The target was phosphoribosylpyrophosphate synthetase from Bacteroidota, possibly a single domain of it. Its site spanned helices, strands and loops, mixing hydrophobic side chains with polar and charged ones. The binder was a nanobody, numbered here sequentially along its chain. All structures were predicted, and every outcome was computed from those models rather than measured.

Target sequence: MKNYNSLNDALKDLRQRGYTANFKTQKVCLYCGDLDMRLDPQDFNVDESYRFPENINGVSCLLLAITSSGGLKGTLLDDYNTGPANINEAMMEKLNAHIQHAISG

Starting nanobody: QVQLVESGGGLVQAGGSLRLSCAASGRTSNILTTAWFRQAPGKEREFVAAVNFGGSTKYADSVKGRFTISRDNAKNTVFLQMNSLKPEDTAVYYCAASDLVVEDLREDDFDYWGQGTQVTVSS

Here is the predicted structure of the unmutated complex.
């Protein structure tokens, strides 16, 4: 796992390594708006996880590198303003360790 | 590809108000920073206001307290509310976007630009 000095450095490097899709968390899945594609919890894995304790709105940012079972690579960026309260159990199980590390730090 | 279209410019008396809109279309999920710049005749383009993905805002000193940047929660649209307008606010206003968090707010950090909308403030 790499150490990045900033969110932008991590984004640039992940994108150069092929993580070019952009995912958003939904209640039951990840969503890629550019492709109108949804990934159920069983259809993706978190390859890398990064926390940046300082961001532009004063809260921690979580950045995940994600690969789908079909080989689609992308990132999930979350600043915790929305929180995980509206995701189902399957999504929580997939993401929980990464969310908890970002929140607790 | 991201396309940006500004609207809402026009002619207004000093002390008046205008609301500019910047509508984004295309691959907008990559956009992390949206900003307004302006260019008066014979001057360099200068930063006006920015909003980042988390909702944090920044303003040029010359517009603080008079201008407000905001983002529509449901749309890919960013607004610039301009109050207490002065003749020195006369310029072409450009919307700009970046797929990064822009810390220095320099025009070189923005890859996508609109065509601009004219704001003219008369005395």
């Amino acid at each position: 796992m790499k150490n990045y000095n900033s969110l932008n450095d991590a984004l640039k490097d992940l994108r150069q390594r092929g993580y070019t899709a952009n995912f958003k968390t939904q209640k039951v899945c990840l969503y890629c708006g550019d492709l109108d594609m949804r990934l159920d919890p069983q259809d993706f894995n978190v390859d890398e996880s990064y926390r940046f304790p300082e961001n532009i709105n004063g809260v921690s940012c979580l950045l995940l590198a994600i690969t789908s079972s079909g080989g689609l690579k992308g990132t999930l960026l979350d600043d915790y303003n929305t929180g995980p309260a509206n995701i189902n159990e399957a999504m929580m199980e997939k993401l929980n360790a990464h969310i908890q590390h970002a929140i607790s730090g | 590809q991201v396309q940006l279209v500004e609207s809402g410019g026009g002619l207004v008396q000093a002390g008046g108000s205008l609301r500019l809109s910047c509508a984004a279309s295309g691959r907008t999920s990559n956009i992390l920073t949206t900003a307004w710049f302006r260019q008066a005749p014979g001057k360099e383009r200068e930063f006006v206001a920015a909003v980042n993905f988390g909702g944090s805002t920044k303003y040029a000193d010359s517009v603080k307290g008079r201008f407000t940047i905001s983002r529509d929660n449901a749309k890919n649209t960013v607004f610039l509310q301009m109050n207490s307008l002065k003749p020195e606010d006369t310029a072409v206003y450009y919307c700009a976007a970046s797929d990064l968090v822009v810390e220095d707010l320099r025009e070189d950090d923005f890859d996508y630009w609109g065509q601009g909308t004219q704001v003219t403030v008369s005395s």

Each design was compared with the parent sequence, the best one up to that point. The first carried R27K and T28I in the binder's CDR1. Arg27 had packed against the target's Asp34 and formed a salt bridge with it, while Thr28 only grazed that residue. The pair was predicted to be neutral and was not kept. Lys27 retained the packing without the salt bridge, and the Ile28 backbone hydrogen-bonded to Asp34, perhaps offsetting the loss.

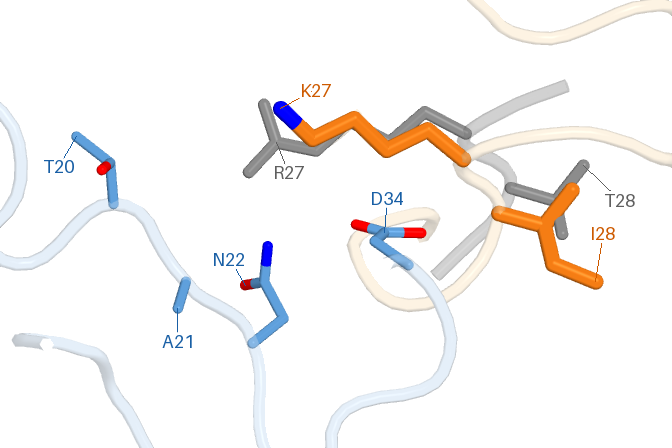
R27K and T28I near target Thr20, Ala21, Asn22 and Asp34, with old side chains gray, new ones orange and target residues blue. Each close-up shows one of several predicted models, with close polar atoms joined by dashes; the text follows the consensus of the predictions, so the two can differ.

L32F replaced a CDR1 leucine that rested on the target's Leu77. The substitution was predicted to destabilize the complex, and no reliable binding pose emerged. A rigid aromatic ring may have fitted poorly where two leucines had met.

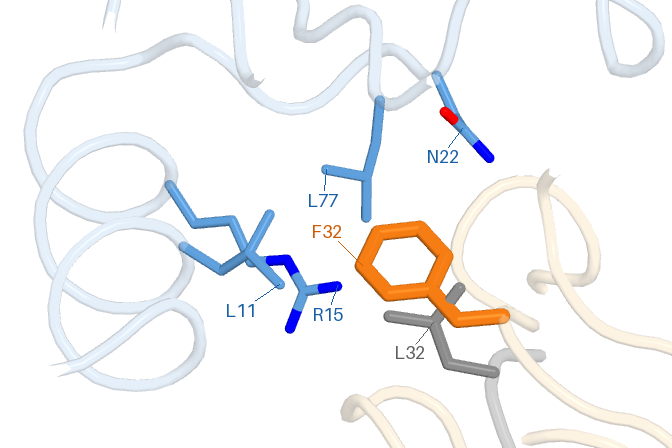
L32F with target Leu11, Arg15, Asn22 and Leu77.

The next design joined S56L in CDR2 with V101Y in CDR3. Ser56 had brushed the target's Asn57, and the Val101 backbone had hydrogen-bonded to the target's Asn8. The modelled interface deteriorated, leaving the binder's placement uncertain. Both side chains had grown, so either might have caused crowding.

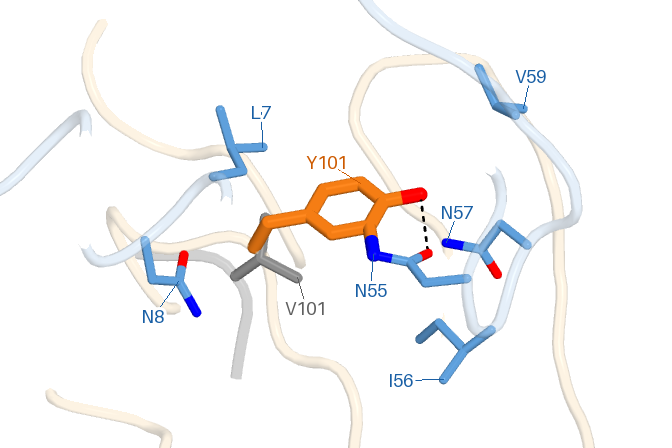
V101Y with target Leu7, Asn8, Asn55, Ile56, Asn57 and Val59.

L100K altered the CDR3 leucine that packed against the target's Asn8 and Lys12. It was predicted to be deleterious, with no dependable pose. The lysine probably lost hydrophobic packing while bringing a positive charge close to Lys12.

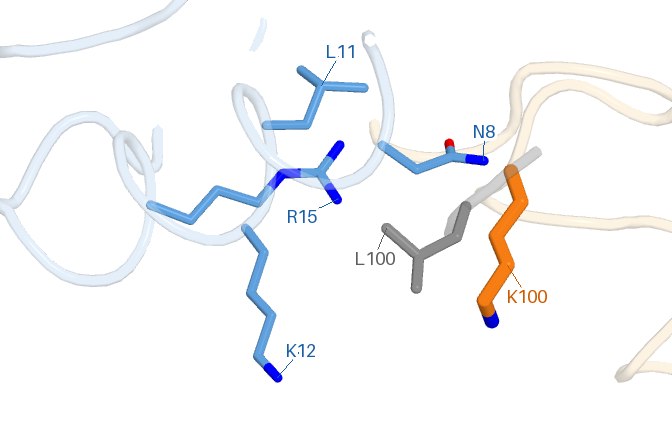
L100K with target Asn8, Leu11, Lys12 and Arg15.

S56L was then tested alone, replacing the serine that lightly touched the target's Asn57. The prediction was essentially unchanged, and the parent sequence stayed. Leu56 packed on Asn57, while binder Phe53 lost its packing on the target's Asp79. This tolerance suggested that V101Y had been the main liability in the earlier pair.

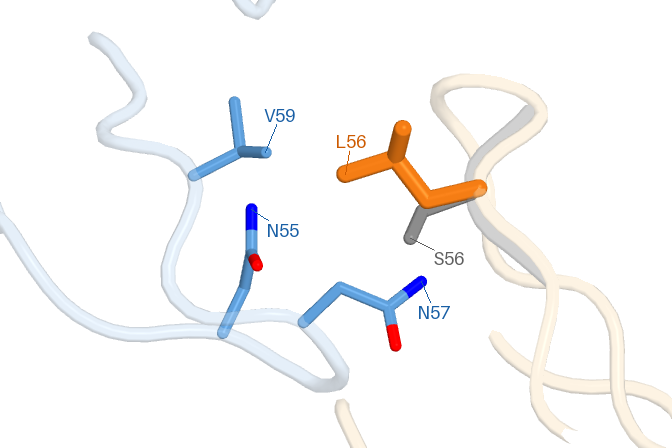
S56L with target Asn55, Asn57 and Val59, the old binder laid onto the new pose.

F53K and L100F came together. Phe53, in CDR2, had lain against the target's Cys61, Leu77 and Asp79, and Leu100 against its Asn8 and Lys12. The design was predicted to destabilize the complex and could not be docked with confidence. A charge on a largely hydrophobic patch or a bulky ring at position 100 could each have been responsible.

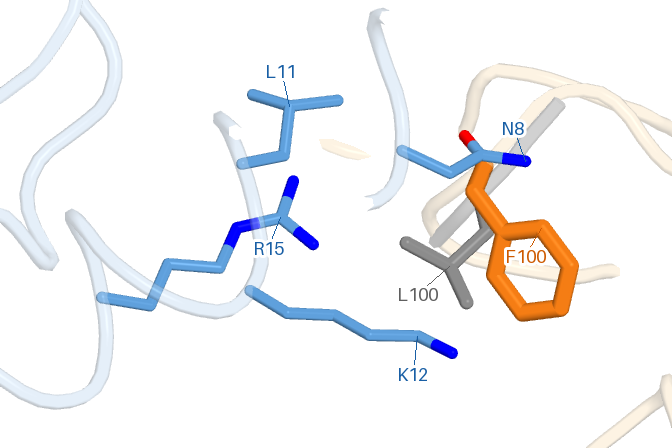
L100F with target Asn8, Leu11, Lys12 and Arg15, the variant laid onto the earlier design's pose.

Another design paired S29G with G54K. Ser29 had hydrogen-bonded to the target's Asp34, and the Gly54 backbone to its Asn81. The modelled interface improved, and this became the parent sequence. Lys54 packed and formed a salt bridge with the target's Asp79 and hydrogen-bonded to its Ser60 backbone. Gly29 merely skimmed Asn22 and Asp34, and Phe53 lost its Asp79 packing. The new charge pair plausibly helped, but neither substitution was tested alone.

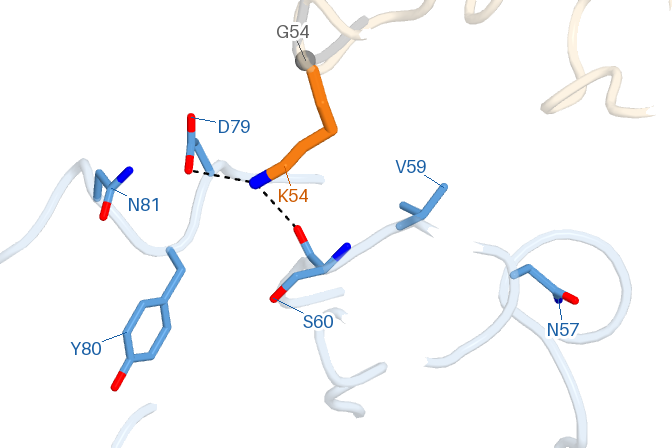
G54K with target Asn57, Val59, Ser60, Asp79, Tyr80 and Asn81.

K54H exchanged that lysine, with its contacts to Ser60 and Asp79, for histidine. The substitution was predicted to be neutral and was set aside. His54 packed on the target's Glu54 and Asp79 without a salt bridge, suggesting that the position did not require a full positive charge.

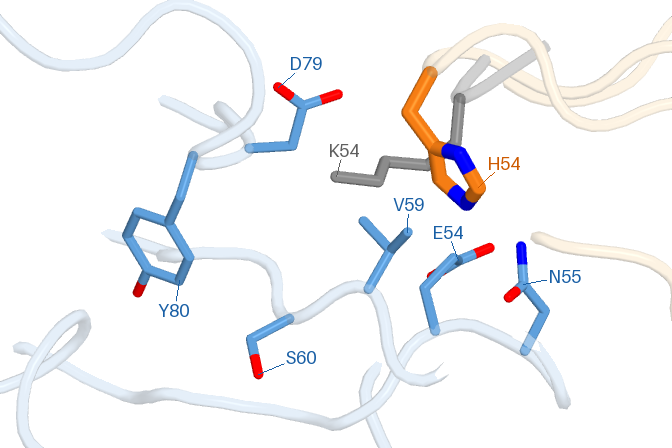
K54H with target Glu54, Asn55, Val59, Ser60, Asp79 and Tyr80.

V101N changed the valine whose backbone bonded to the target's Asn8. The modelled interface neither improved nor deteriorated appreciably, so valine stayed. Asn101 made the same hydrogen bond, which a side chain of similar size presumably left undisturbed.

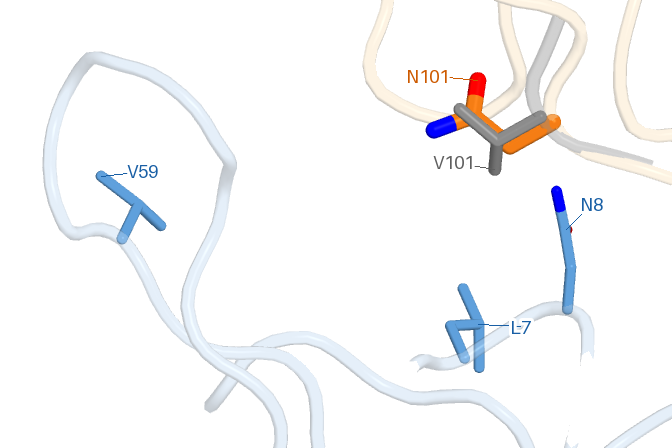
V101N with target Leu7, Asn8 and Val59.

R27E was combined with L32M. In the parent sequence, Arg27 formed a salt bridge with the target's Asp34 and hydrogen-bonded to its Thr20 backbone, while Leu32 packed on Leu77. The pair was predicted to be strongly deleterious, yielding no trustworthy pose. Glutamate may have been repelled by Asp34, although methionine could also have disturbed the packing.

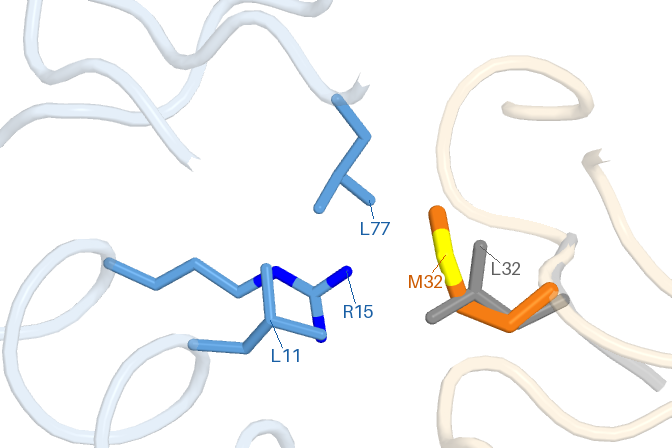
L32M with target Leu11, Arg15 and Leu77.

N30I and L32D replaced an asparagine hydrogen-bonded to the target's Asn22 and the leucine lying on its Leu77. The modelled interface deteriorated sharply, and the binder found no convincing position. Isoleucine could not make a side-chain hydrogen bond, and aspartate put a charge against a hydrophobic partner; either might have contributed.

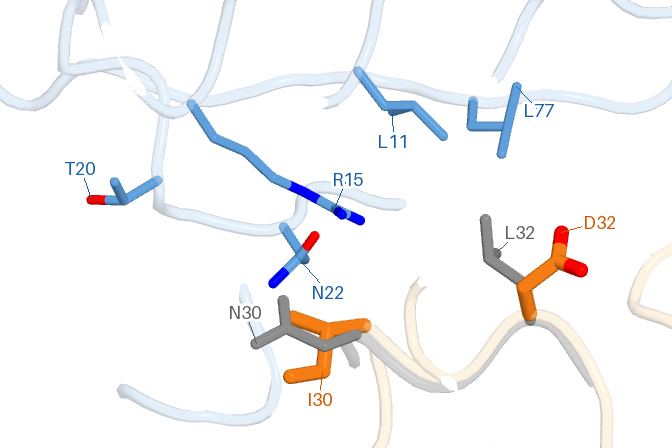
N30I and L32D with target Leu11, Arg15, Thr20, Asn22 and Leu77, the variant laid onto the earlier design's pose.

G29P and V101A followed. Gly29 had only skimmed the target's Asn22 and Asp34, and Val101 held its backbone bond to Asn8. The design was predicted to destabilize the complex. Yet both new residues preserved those contacts, and binder Leu100 gained packing on the target's Leu11, so the contacts did not explain the result.

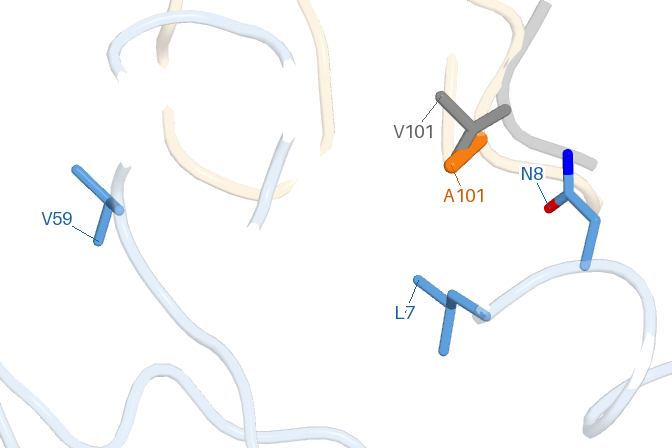
V101A with target Leu7, Asn8 and Val59.

N52Y enlarged a CDR2 residue that had scarcely reached the target's Val59. It was predicted to be beneficial and entered the parent sequence. Tyr52 packed on the target's Asn57, the Gly29 backbone gained a hydrogen bond to Asp34, and binder Glu103 gained one to Asn55. The ring may have filled spare room and settled the neighboring loops.

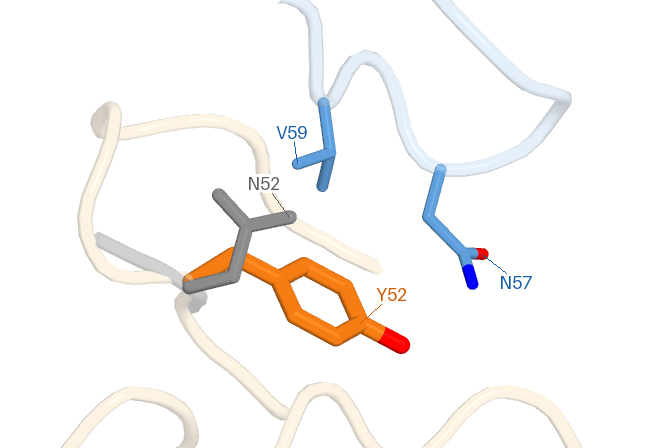
N52Y with target Asn57 and Val59.

F53W changed the adjacent phenylalanine, which by then packed on the target's Leu7, Val59 and Leu77. The substitution was predicted to stabilize the complex and was carried forward. Trp53 lay on Cys61, Leu77 and Asp78, and binder Asn30 gained a hydrogen bond to the Thr20 backbone. Binder Tyr52, Ser56 and Lys58 lost contacts with the target's Asn57, but the broader ring's coverage of the strands apparently outweighed this.

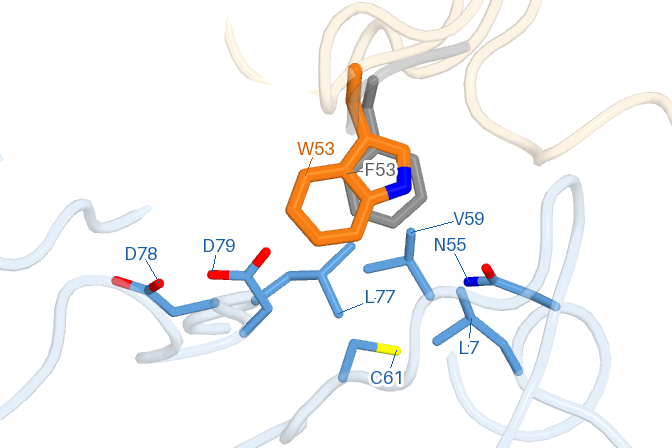
F53W with target Leu7, Asn55, Val59, Cys61, Leu77, Asp78 and Asp79.

N30K replaced an asparagine that now packed on the target's Arg15 and hydrogen-bonded to its Asn22 and Thr20 backbone. It was predicted to be neutral and was not retained. Lys30 only brushed Arg15, Asn22 and Asp34, and Gly29 lost a backbone bond to Asn22. Possibly in compensation, Arg27 regained its Asp34 salt bridge and Trp53 packed on Asp79.

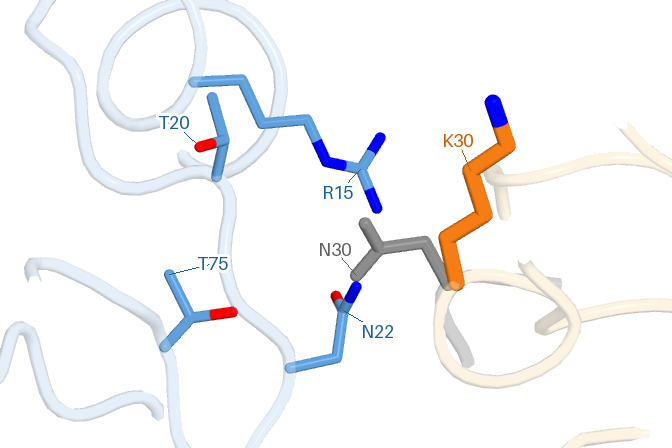
N30K with target Arg15, Thr20, Asn22 and Thr75.

T57I altered a CDR2 threonine that had no persistent contact with the target. The modelled interface held steady, as did the parent sequence. Isoleucine made no lasting contact either, which probably explained the indifference.

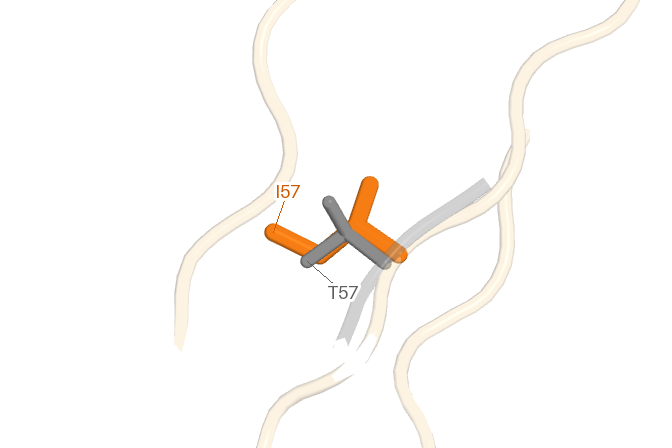
T57I, with no target residue near enough to be drawn.

L100V shortened the leucine that packed on the target's Asn8, Leu11 and Lys12. It was predicted to destabilize the complex severely. Val100 packed only on Asn8, and binder Asn30 lost its bond to the Thr20 backbone. Valine was still hydrophobic but seemingly too short to reach across this helical surface.

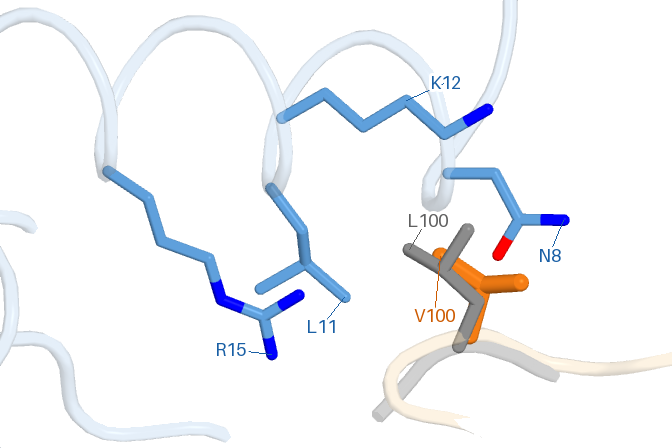
L100V with target Asn8, Leu11, Lys12 and Arg15.

N30K and K54H were then combined. Asn30 had engaged the target's Arg15, Thr20 and Asn22, while Lys54 had shifted to pack on Val59 and hydrogen-bond to its backbone. The pair was predicted to be beneficial and was adopted. His54 packed on the target's Ile56 and Val59, and Trp53 added Asp79. Lys30 made only glancing contacts, and Gly29 lost its bond to Asn22. Each substitution had been neutral alone, though K54H was tested in an earlier parent sequence, so the gain may have depended on the pairing or on the intervening aromatic substitutions.

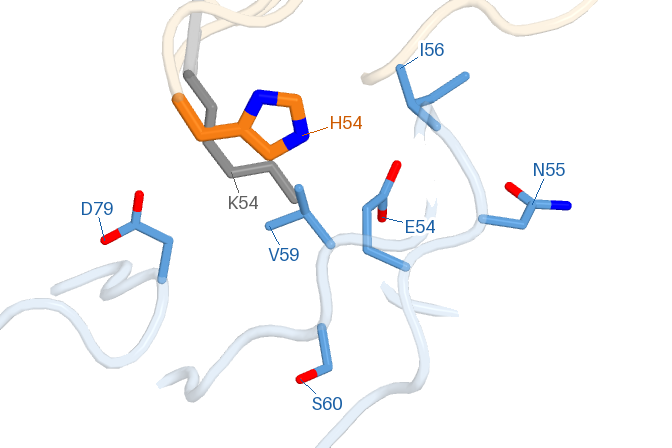
K54H with target Glu54, Asn55, Ile56, Val59, Ser60 and Asp79.

That design was the best overall, carrying S29G, N30K, N52Y, F53W and G54H relative to the start. Its interface was modelled with confidence and was predicted to be far better than the original.

Final nanobody: QVQLVESGGGLVQAGGSLRLSCAASGRTGKILTTAWFRQAPGKEREFVAAVYWHGSTKYADSVKGRFTISRDNAKNTVFLQMNSLKPEDTAVYYCAASDLVVEDLREDDFDYWGQGTQVTVSS

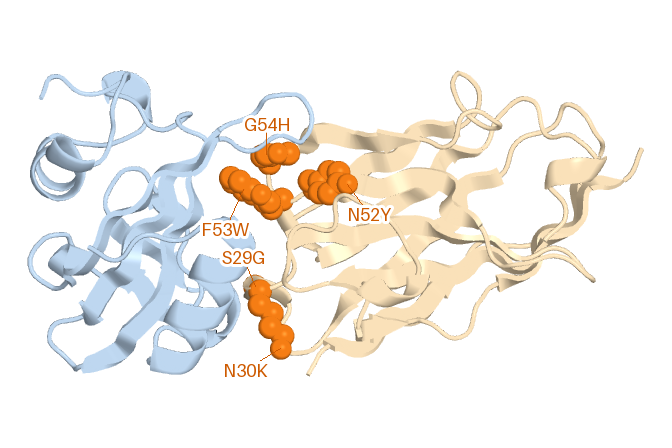
The whole final complex, with the target pale blue, the binder pale orange and side chains differing from the start as orange spheres.

The predictions favored a binder anchored by well-fitted hydrophobic side chains: leucine at 100 against the target's Asn8, Leu11 and Lys12, leucine at 32 on Leu77, and tryptophan at 53 across Cys61 and Leu77 to Asp79. Tyr52 and, alongside Lys30, His54 suited the target loop around Ile56 and Val59. Polar support came from binder Arg27 and the backbone of residues 28 and 29 at the target's Asp34, and from the salt bridge between binder Asp99, which was never varied, and target Arg15.

Position 101 bonded to Asn8 through its backbone and accepted valine or asparagine, while positions 56 and 57 tolerated larger aliphatic side chains. The predictions most clearly disfavored shortening or charging Leu100 and placing phenylalanine at 32. Tyrosine at 101, acidic residues at 27 or 32, and lysine at 53 also looked worth avoiding, though each was tested only alongside another substitution.